# Side chains at the interface between a minibinder and Stn1

The target is the CST complex subunit Stn1 N-terminal domain-containing protein from Tulasnellaceae, possibly just one domain of it.

Target sequence: MPQQVEYARPTAISSIRSDQVGNKLRLAGRLLCYDNTTNLLLLSSGPSLDCVLVDITLCLAPRRTMPFLREEQVQIMVVGHLERMEERLPCPTLPPYSDPPEVDLSLVLRAILLDPVPELDLALWNASIVNHLPK

Starting binder, 64 residues: SFKKEILADLGFYPKEQEIILKLFDLKWNKYLKNPKKKDGKSELEAIEEILQSAIRTFFRKAFQ

This is the structural model for those sequences.
Amino acid sequence: MPQQVEYARPTAISSIRSDQVGNKLRLAGRLLCYDNTTNLLLLSSGPSLDCVLVDITLCLAPRRTMPFLREEQVQIMVVGHLERMEERLPCPTLPPYSDPPEVDLSLVLRAILLDPVPELDLALWNASIVNHLPK
Amino acid sequence: SFKKEILADLGFYPKEQEIILKLFDLKWNKYLKNPKKKDGKSELEAIEEILQSAIRTFFRKAFQ
């Protein structure tokens, strides 16, 4: 049976909708917090409160850790599949005095690629998606 | 090839794959000329690391 290539569509975190469940997405955002007991991280779209849960279990290679996950506000590029959970996931704990995030705890991106992109211009990345330029 | 399959599984468009593979080739040639970087790694591990580096470079250039 032939295998179809599924492209990872560049998607703004603020634009994630339930009708994208099952799709492979490419996201960029700022790490707000990571919970190593659940392997969930909370990724922010930038200046807005819109966030998404990312499950990095598949990215955890036996041979190394990801030390950039300890860095506050590190910018991360993620590729993964959007999944809807039957039950709400536990939200990673935010730093003290954080604004409450806008996040759907029943949606999670199952990451297959996770890279720090510290020099990424997040505003430009989000703007290029609005202009419908596939990359 | 092994690299092309990885890039397809990650969902890169064909034009993106072409760019990443060119970046890989440049980085791989540099790696082969630098004996320090060969220490303690299998060829497969080196390929995976350099492909990851090429992917990061691609993201940096596209949205800088």

The site spans target strands carrying K24, R26, M77, I112, L113 and D115, flanked by Y7 and A8 in one loop and by V117 to D121 and W125. The three-helix binder meets it mainly with residues 9 to 16 and the far end of helix 3. All structures and binding changes here are computed, not measured in the lab.

## G11D and E16G

Binder G11, in the loop after helix 1, forms a backbone hydrogen bond with target A8. Binder E16, in helix 2, forms a salt bridge with target R26. The G11D/E16G mutant shows far poorer predicted binding and has no reliable pose. Aspartate may crowd the loop, while glycine cannot keep the salt bridge; either could be responsible.

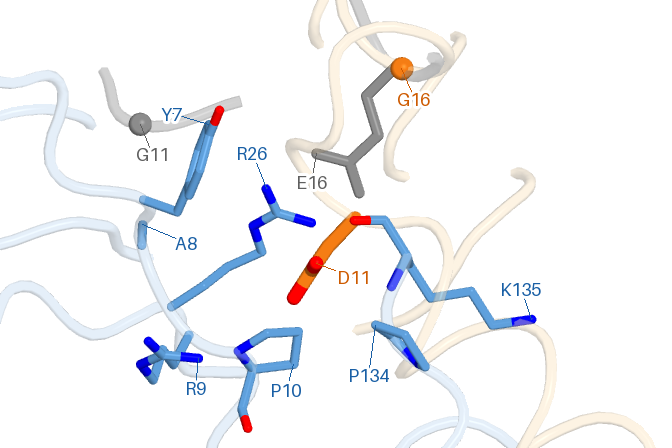
G11D and E16G overlaid on the earlier pose near target Y7, A8 and R26, with old side chains gray, new ones orange and target residues blue. Here and below, any dashes link polar atoms that lie close in one sampled model; only those that persist from model to model count as bonds in the text.

## G11F and E49V

Binder G11 again gives up its place against target A8, while E49, in helix 3, has no lasting target contact. Modeling suggests that, upon G11F and E49V, the binder loses much of its affinity. Its placement becomes uncertain. A ring may not fit where backbones meet, though valine is also a poor helix former.

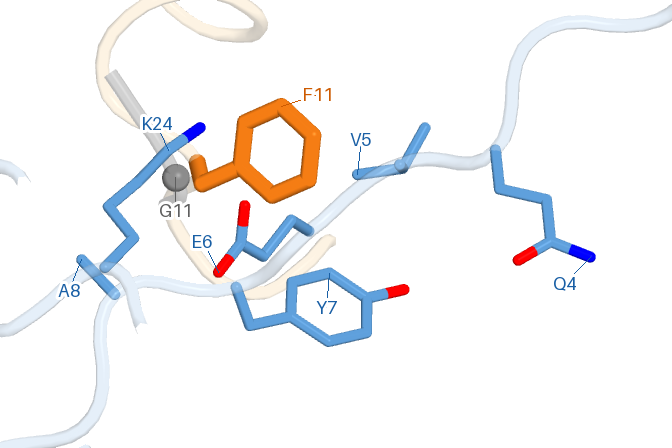
G11F overlaid on the earlier pose near target E6, Y7 and A8.

## F12Y and E16Y

Binder loop residue F12 rests against target R26, the arginine that binder E16 pairs with. Predicted binding after F12Y and E16Y is much weaker, with no dependable pose. Both partners of the arginine change together, so the cause could be the added hydroxyl, the lost charge or both.

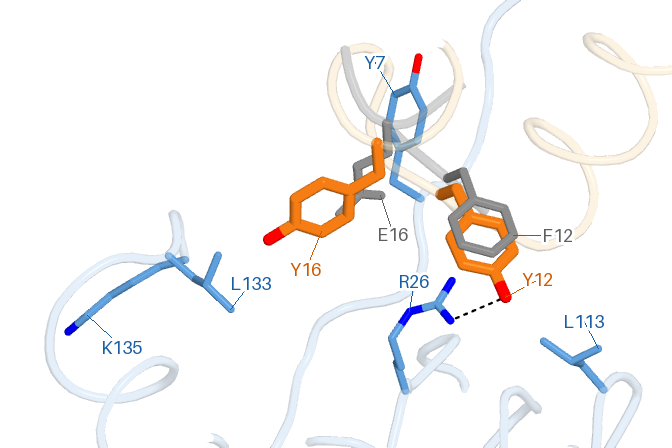
F12Y and E16Y with target Y7, R26 and L113.

## D9E

Binder D9, in helix 1, is linked to target K24 by a backbone hydrogen bond. The computed verdict on D9E is roughly neutral for binding. Glutamate keeps that bond, which probably depends little on side-chain length. The starting design stays in place.

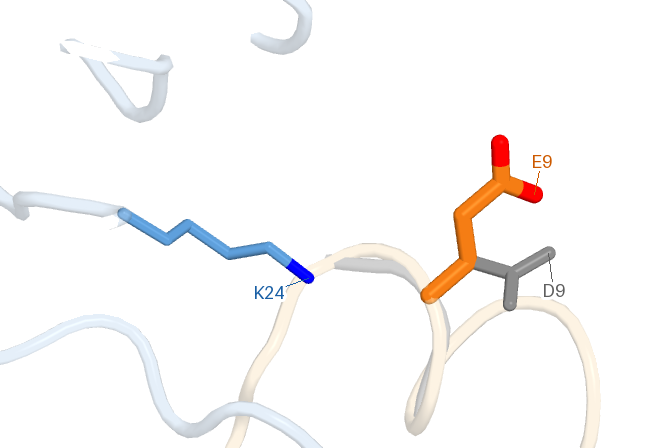
D9E beside target K24.

## D9L and G11A

Binder D9 and G11 make the backbone-mediated bonds to target K24 and A8. The D9L/G11A mutant shows far poorer modeled binding and no settled pose. Even a methyl group may be too much at position 11, but removing an acid near the target's lysine could also matter.

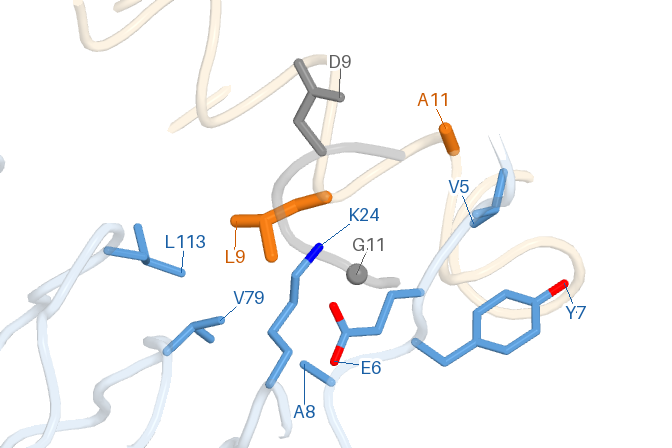
D9L and G11A overlaid on the earlier pose near target Y7, A8 and K24.

## F12I

The ring of binder F12 lies against target R26. Modeling suggests that, upon F12I, affinity falls sharply, and the binder can no longer be placed with confidence. This lone substitution shows that being hydrophobic is not enough here. A flat ring can lie along an arginine in a way that branched isoleucine probably cannot.

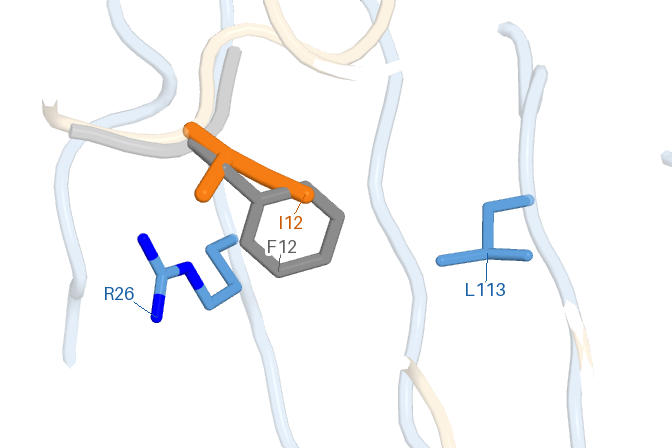
F12I with target R26 and L113.

## L10F and F63Y

Binder L10, in helix 1, contacts target I112. Binder F63, just beyond helix 3, sits against target L120 and W125 and forms a backbone hydrogen bond with target D121. Predicted binding after L10F and F63Y is stronger.

The old contacts remain. Binder F10 and F12 now also reach target L113, and binder Y63 adds target M77. The larger side chains seem to cover the hydrophobic surface more fully, though neither can be credited alone. Both carry forward into the best design so far.

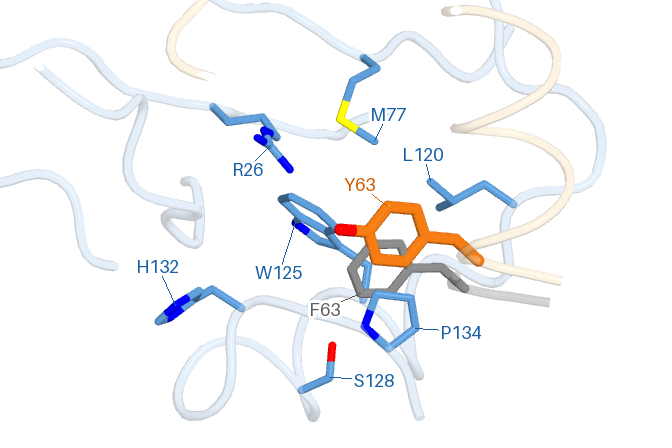
F63Y among target R26, M77, L120 and W125.

## F10R and G11A

Binder F10 covers target I112 and L113, and G11 bonds to the backbone of target A8. The computed verdict on F10R with G11A is strongly destabilizing for binding, and no clear pose emerges. Arginine would bring charge onto a hydrophobic patch, but the loss of glycine is again a competing explanation.

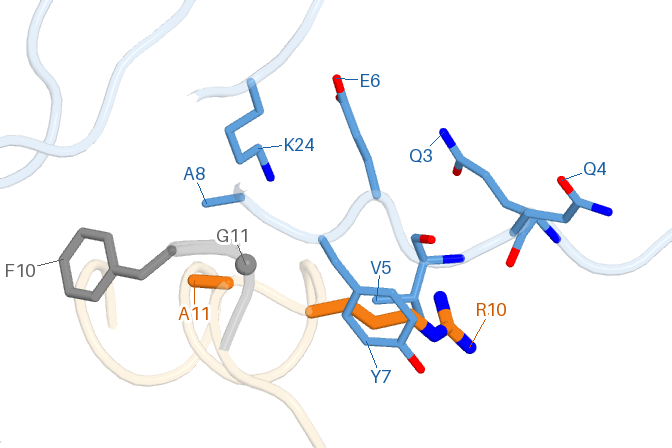
F10R and G11A overlaid on the earlier pose near target Y7, A8 and K24.

## F59A and Y63S

Binder F59, in helix 3, nestles against target M77, L113 and V117. Binder Y63 contacts target M77, L120 and W125, with a backbone bond to D121. The F59A/Y63S mutant shows far poorer predicted binding and lacks a trustworthy pose. Removing both rings probably strips away much of the hydrophobic contact, although their separate shares are unknown.

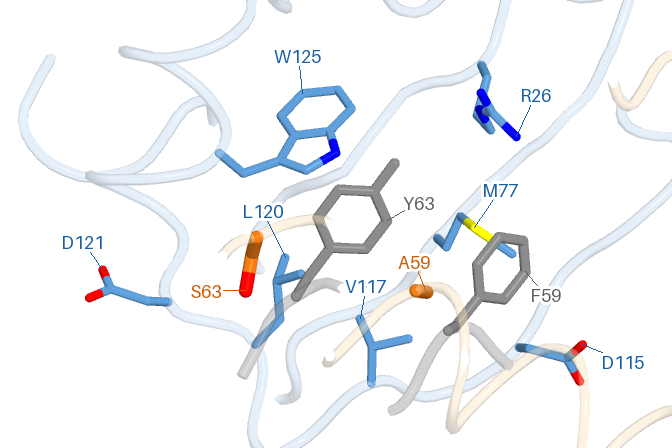
F59A and Y63S with target M77, V117, L120 and W125.

## E16Y and R56K

Binder E16 pairs with target R26, and binder R56, in helix 3, pairs with target D115. Modeling suggests that, upon E16Y and R56K, much of the affinity is lost. The pose is unresolved. Lysine keeps its position's charge whereas tyrosine does not, making E16Y the likelier culprit without clearing R56K.

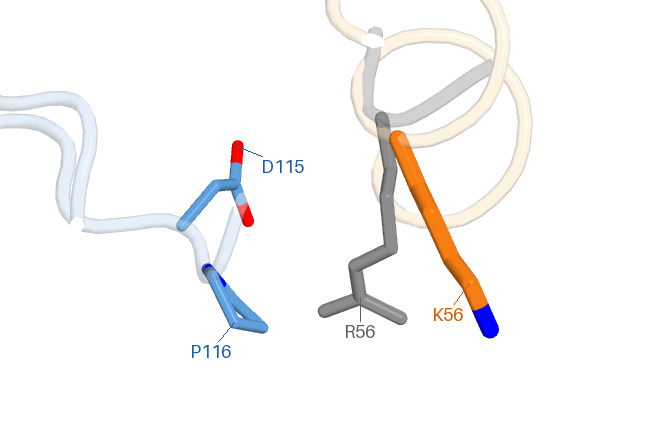
R56K overlaid on the earlier pose beside target D115 and P116.

## F10L and F12W

Binder F10 touches target I112 and L113, while F12 touches target R26 and L113. Predicted binding after F10L and F12W is much weaker, with no reliable placement. Leucine was compatible with the starting pose, so suspicion falls on tryptophan, which may be too bulky despite being aromatic.

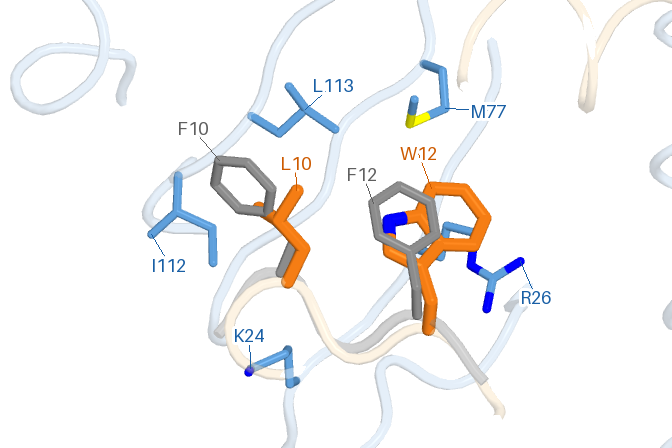
F10L and F12W with target R26, I112 and L113.

## P14F and Q64W

Binder P14, at the start of helix 2, leans on target Y7. The binder's terminal Q64 only grazes target E119 and L124. The computed verdict on P14F with Q64W is strongly destabilizing for binding, leaving the pose in doubt. Proline may both shape the helix start and fit the target's tyrosine, but the new tryptophan could also interfere.

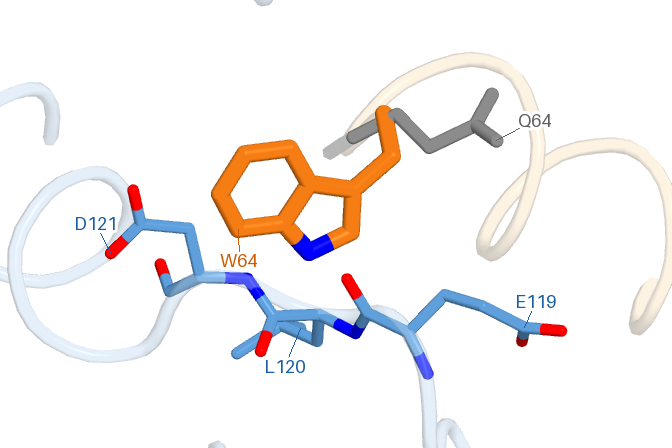
Q64W overlaid on the earlier pose near target E119, L120 and D121.

## D9E and K38S

Binder D9 has its backbone bond to target K24, and binder loop residue K38 makes no consistent target contact. The D9E/K38S mutant shows essentially unchanged predicted binding. E9 preserves the bond and S38 still finds no partner, so the interface probably differs little. Neither substitution is kept from this mutant.

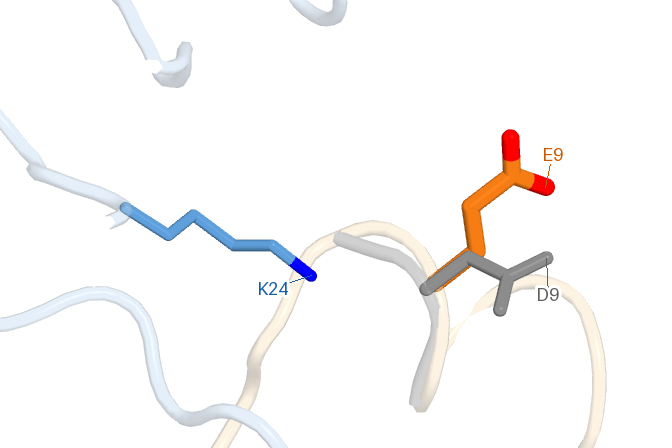
D9E next to target K24.

## L26I

Binder L26 sits in helix 2, away from the target. Modeling suggests that, upon L26I, the binder retains about the same affinity. Isoleucine makes no steady contact either, and presumably leaves the fold much as it was. The substitution is not adopted.

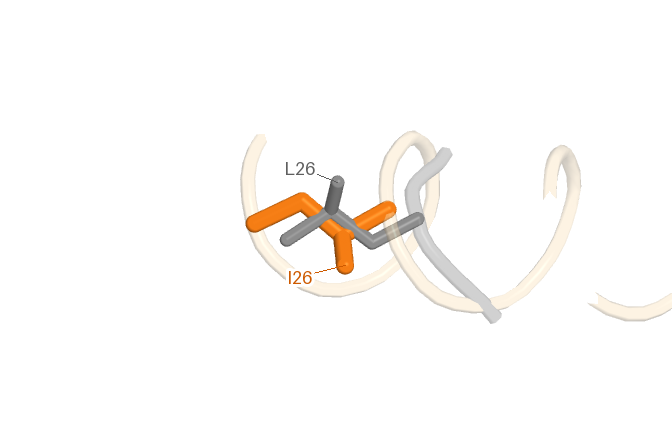
L26I, with no target residue near enough to be drawn.

## E16F

Binder E16 supplies the negative charge that pairs with target R26. Predicted binding after E16F is much weaker, and the binder has no well-defined pose. Here position 16 changes alone. Phenylalanine, like the glycine and tyrosine tried earlier, cannot form the salt bridge, so the missing charge is a plausible common cause.

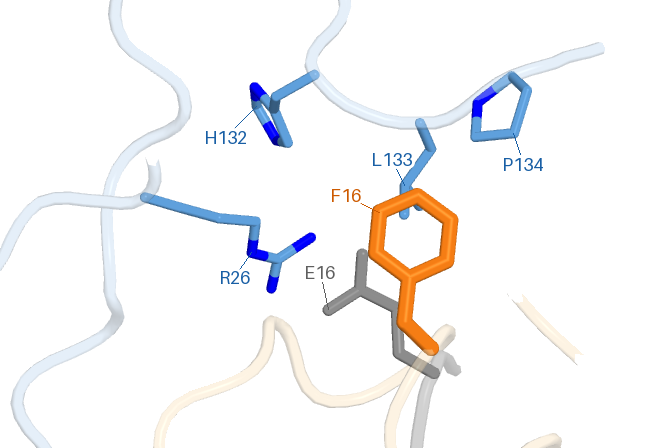
E16F overlaid on the earlier pose near target R26, H132 and P134.

## D9E and E49D

Binder D9 bonds to target K24, while E49 has no stable partner on the target. The computed verdict on D9E with E49D is stabilizing for binding.

E9 keeps the backbone bond, and D49 forms a salt bridge with target R63, in a loop. The shorter acid apparently presents its charge in a better place. Because D9E was about neutral before, E49D is the likelier source of the gain, though it is never tested alone. Both join the best design so far.

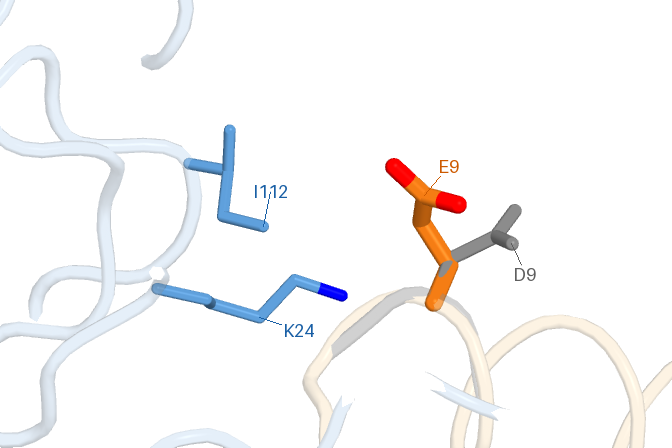
D9E with target K24 and I112.

## Q52Y

Binder Q52, in helix 3, began with a hydrogen bond to target D115 but now only brushes target L113 and D115. The Q52Y mutant shows better predicted binding.

The tyrosine lies against target R64 and L113, probably filling space that glutamine used poorly. Elsewhere, binder I55 gains contact with target L113, binder R56 presses on target D115, and binder Y63 gains a hydrogen bond to target R26. In exchange, binder F59 leaves target V117, and binder Y63 loses its backbone bond to target D121. Q52Y is carried forward.

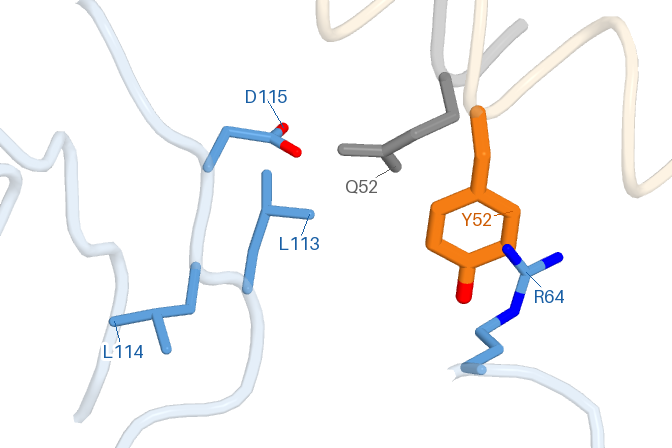
Q52Y with target R64, L113 and D115.

## Y13F

Binder loop residue Y13 rests on target Y7. Modeling suggests that, upon Y13F, affinity stays about the same. Phenylalanine keeps that contact and also touches target P10, so the hydroxyl appears dispensable. The added contact brings no clear benefit, and Y13 stays.

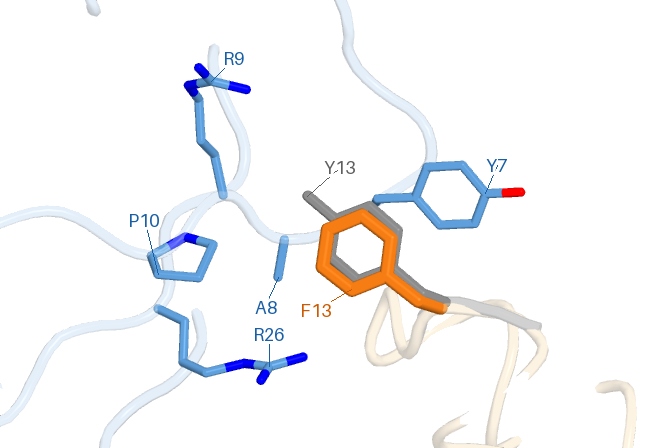
Y13F with target Y7 and P10.

## The resulting design

The best design overall carries D9E, L10F, E49D, Q52Y and F63Y. It is predicted to bind far better than the starting design, with a confidently modeled interface.

Its sequence: SFKKEILAEFGFYPKEQEIILKLFDLKWNKYLKNPKKKDGKSELEAIEDILYSAIRTFFRKAYQ

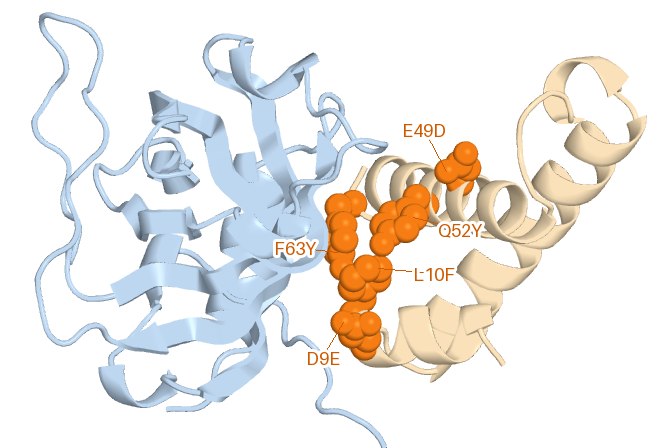
The whole complex, with the target pale blue, the binder pale orange and side chains that differ from the start as orange spheres.

## What this target wants from a binder

The predictions favor aromatic cover over the target's hydrophobic surface. Binder F10, F12, Y52 and F59, helped by I55, gather around target L113, while binder Y63 covers target M77, L120 and W125. Shrinking positions 59 and 63 together is disfavored.

Target R26 appears to want phenylalanine at binder position 12 and an acid at 16. F12I and E16F each sharply weaken predicted binding on their own. Binder G11 and P14 are also safest left alone, although they were only replaced alongside other substitutions. Position 9 accepts either acid, and position 13 either tyrosine or phenylalanine.

Along helix 3, the models favor complementary charge: binder E48 pairs with target R63, binder D49 with target R63 and R64, and binder R60 with target E119. Binder K41 sits close to the like-charged target R63, a possible liability that remains untested.

Overall, the predictions favor keeping the rings and salt bridges, and avoiding added bulk at binder positions 11 and 12 or loss of the acid facing target R26.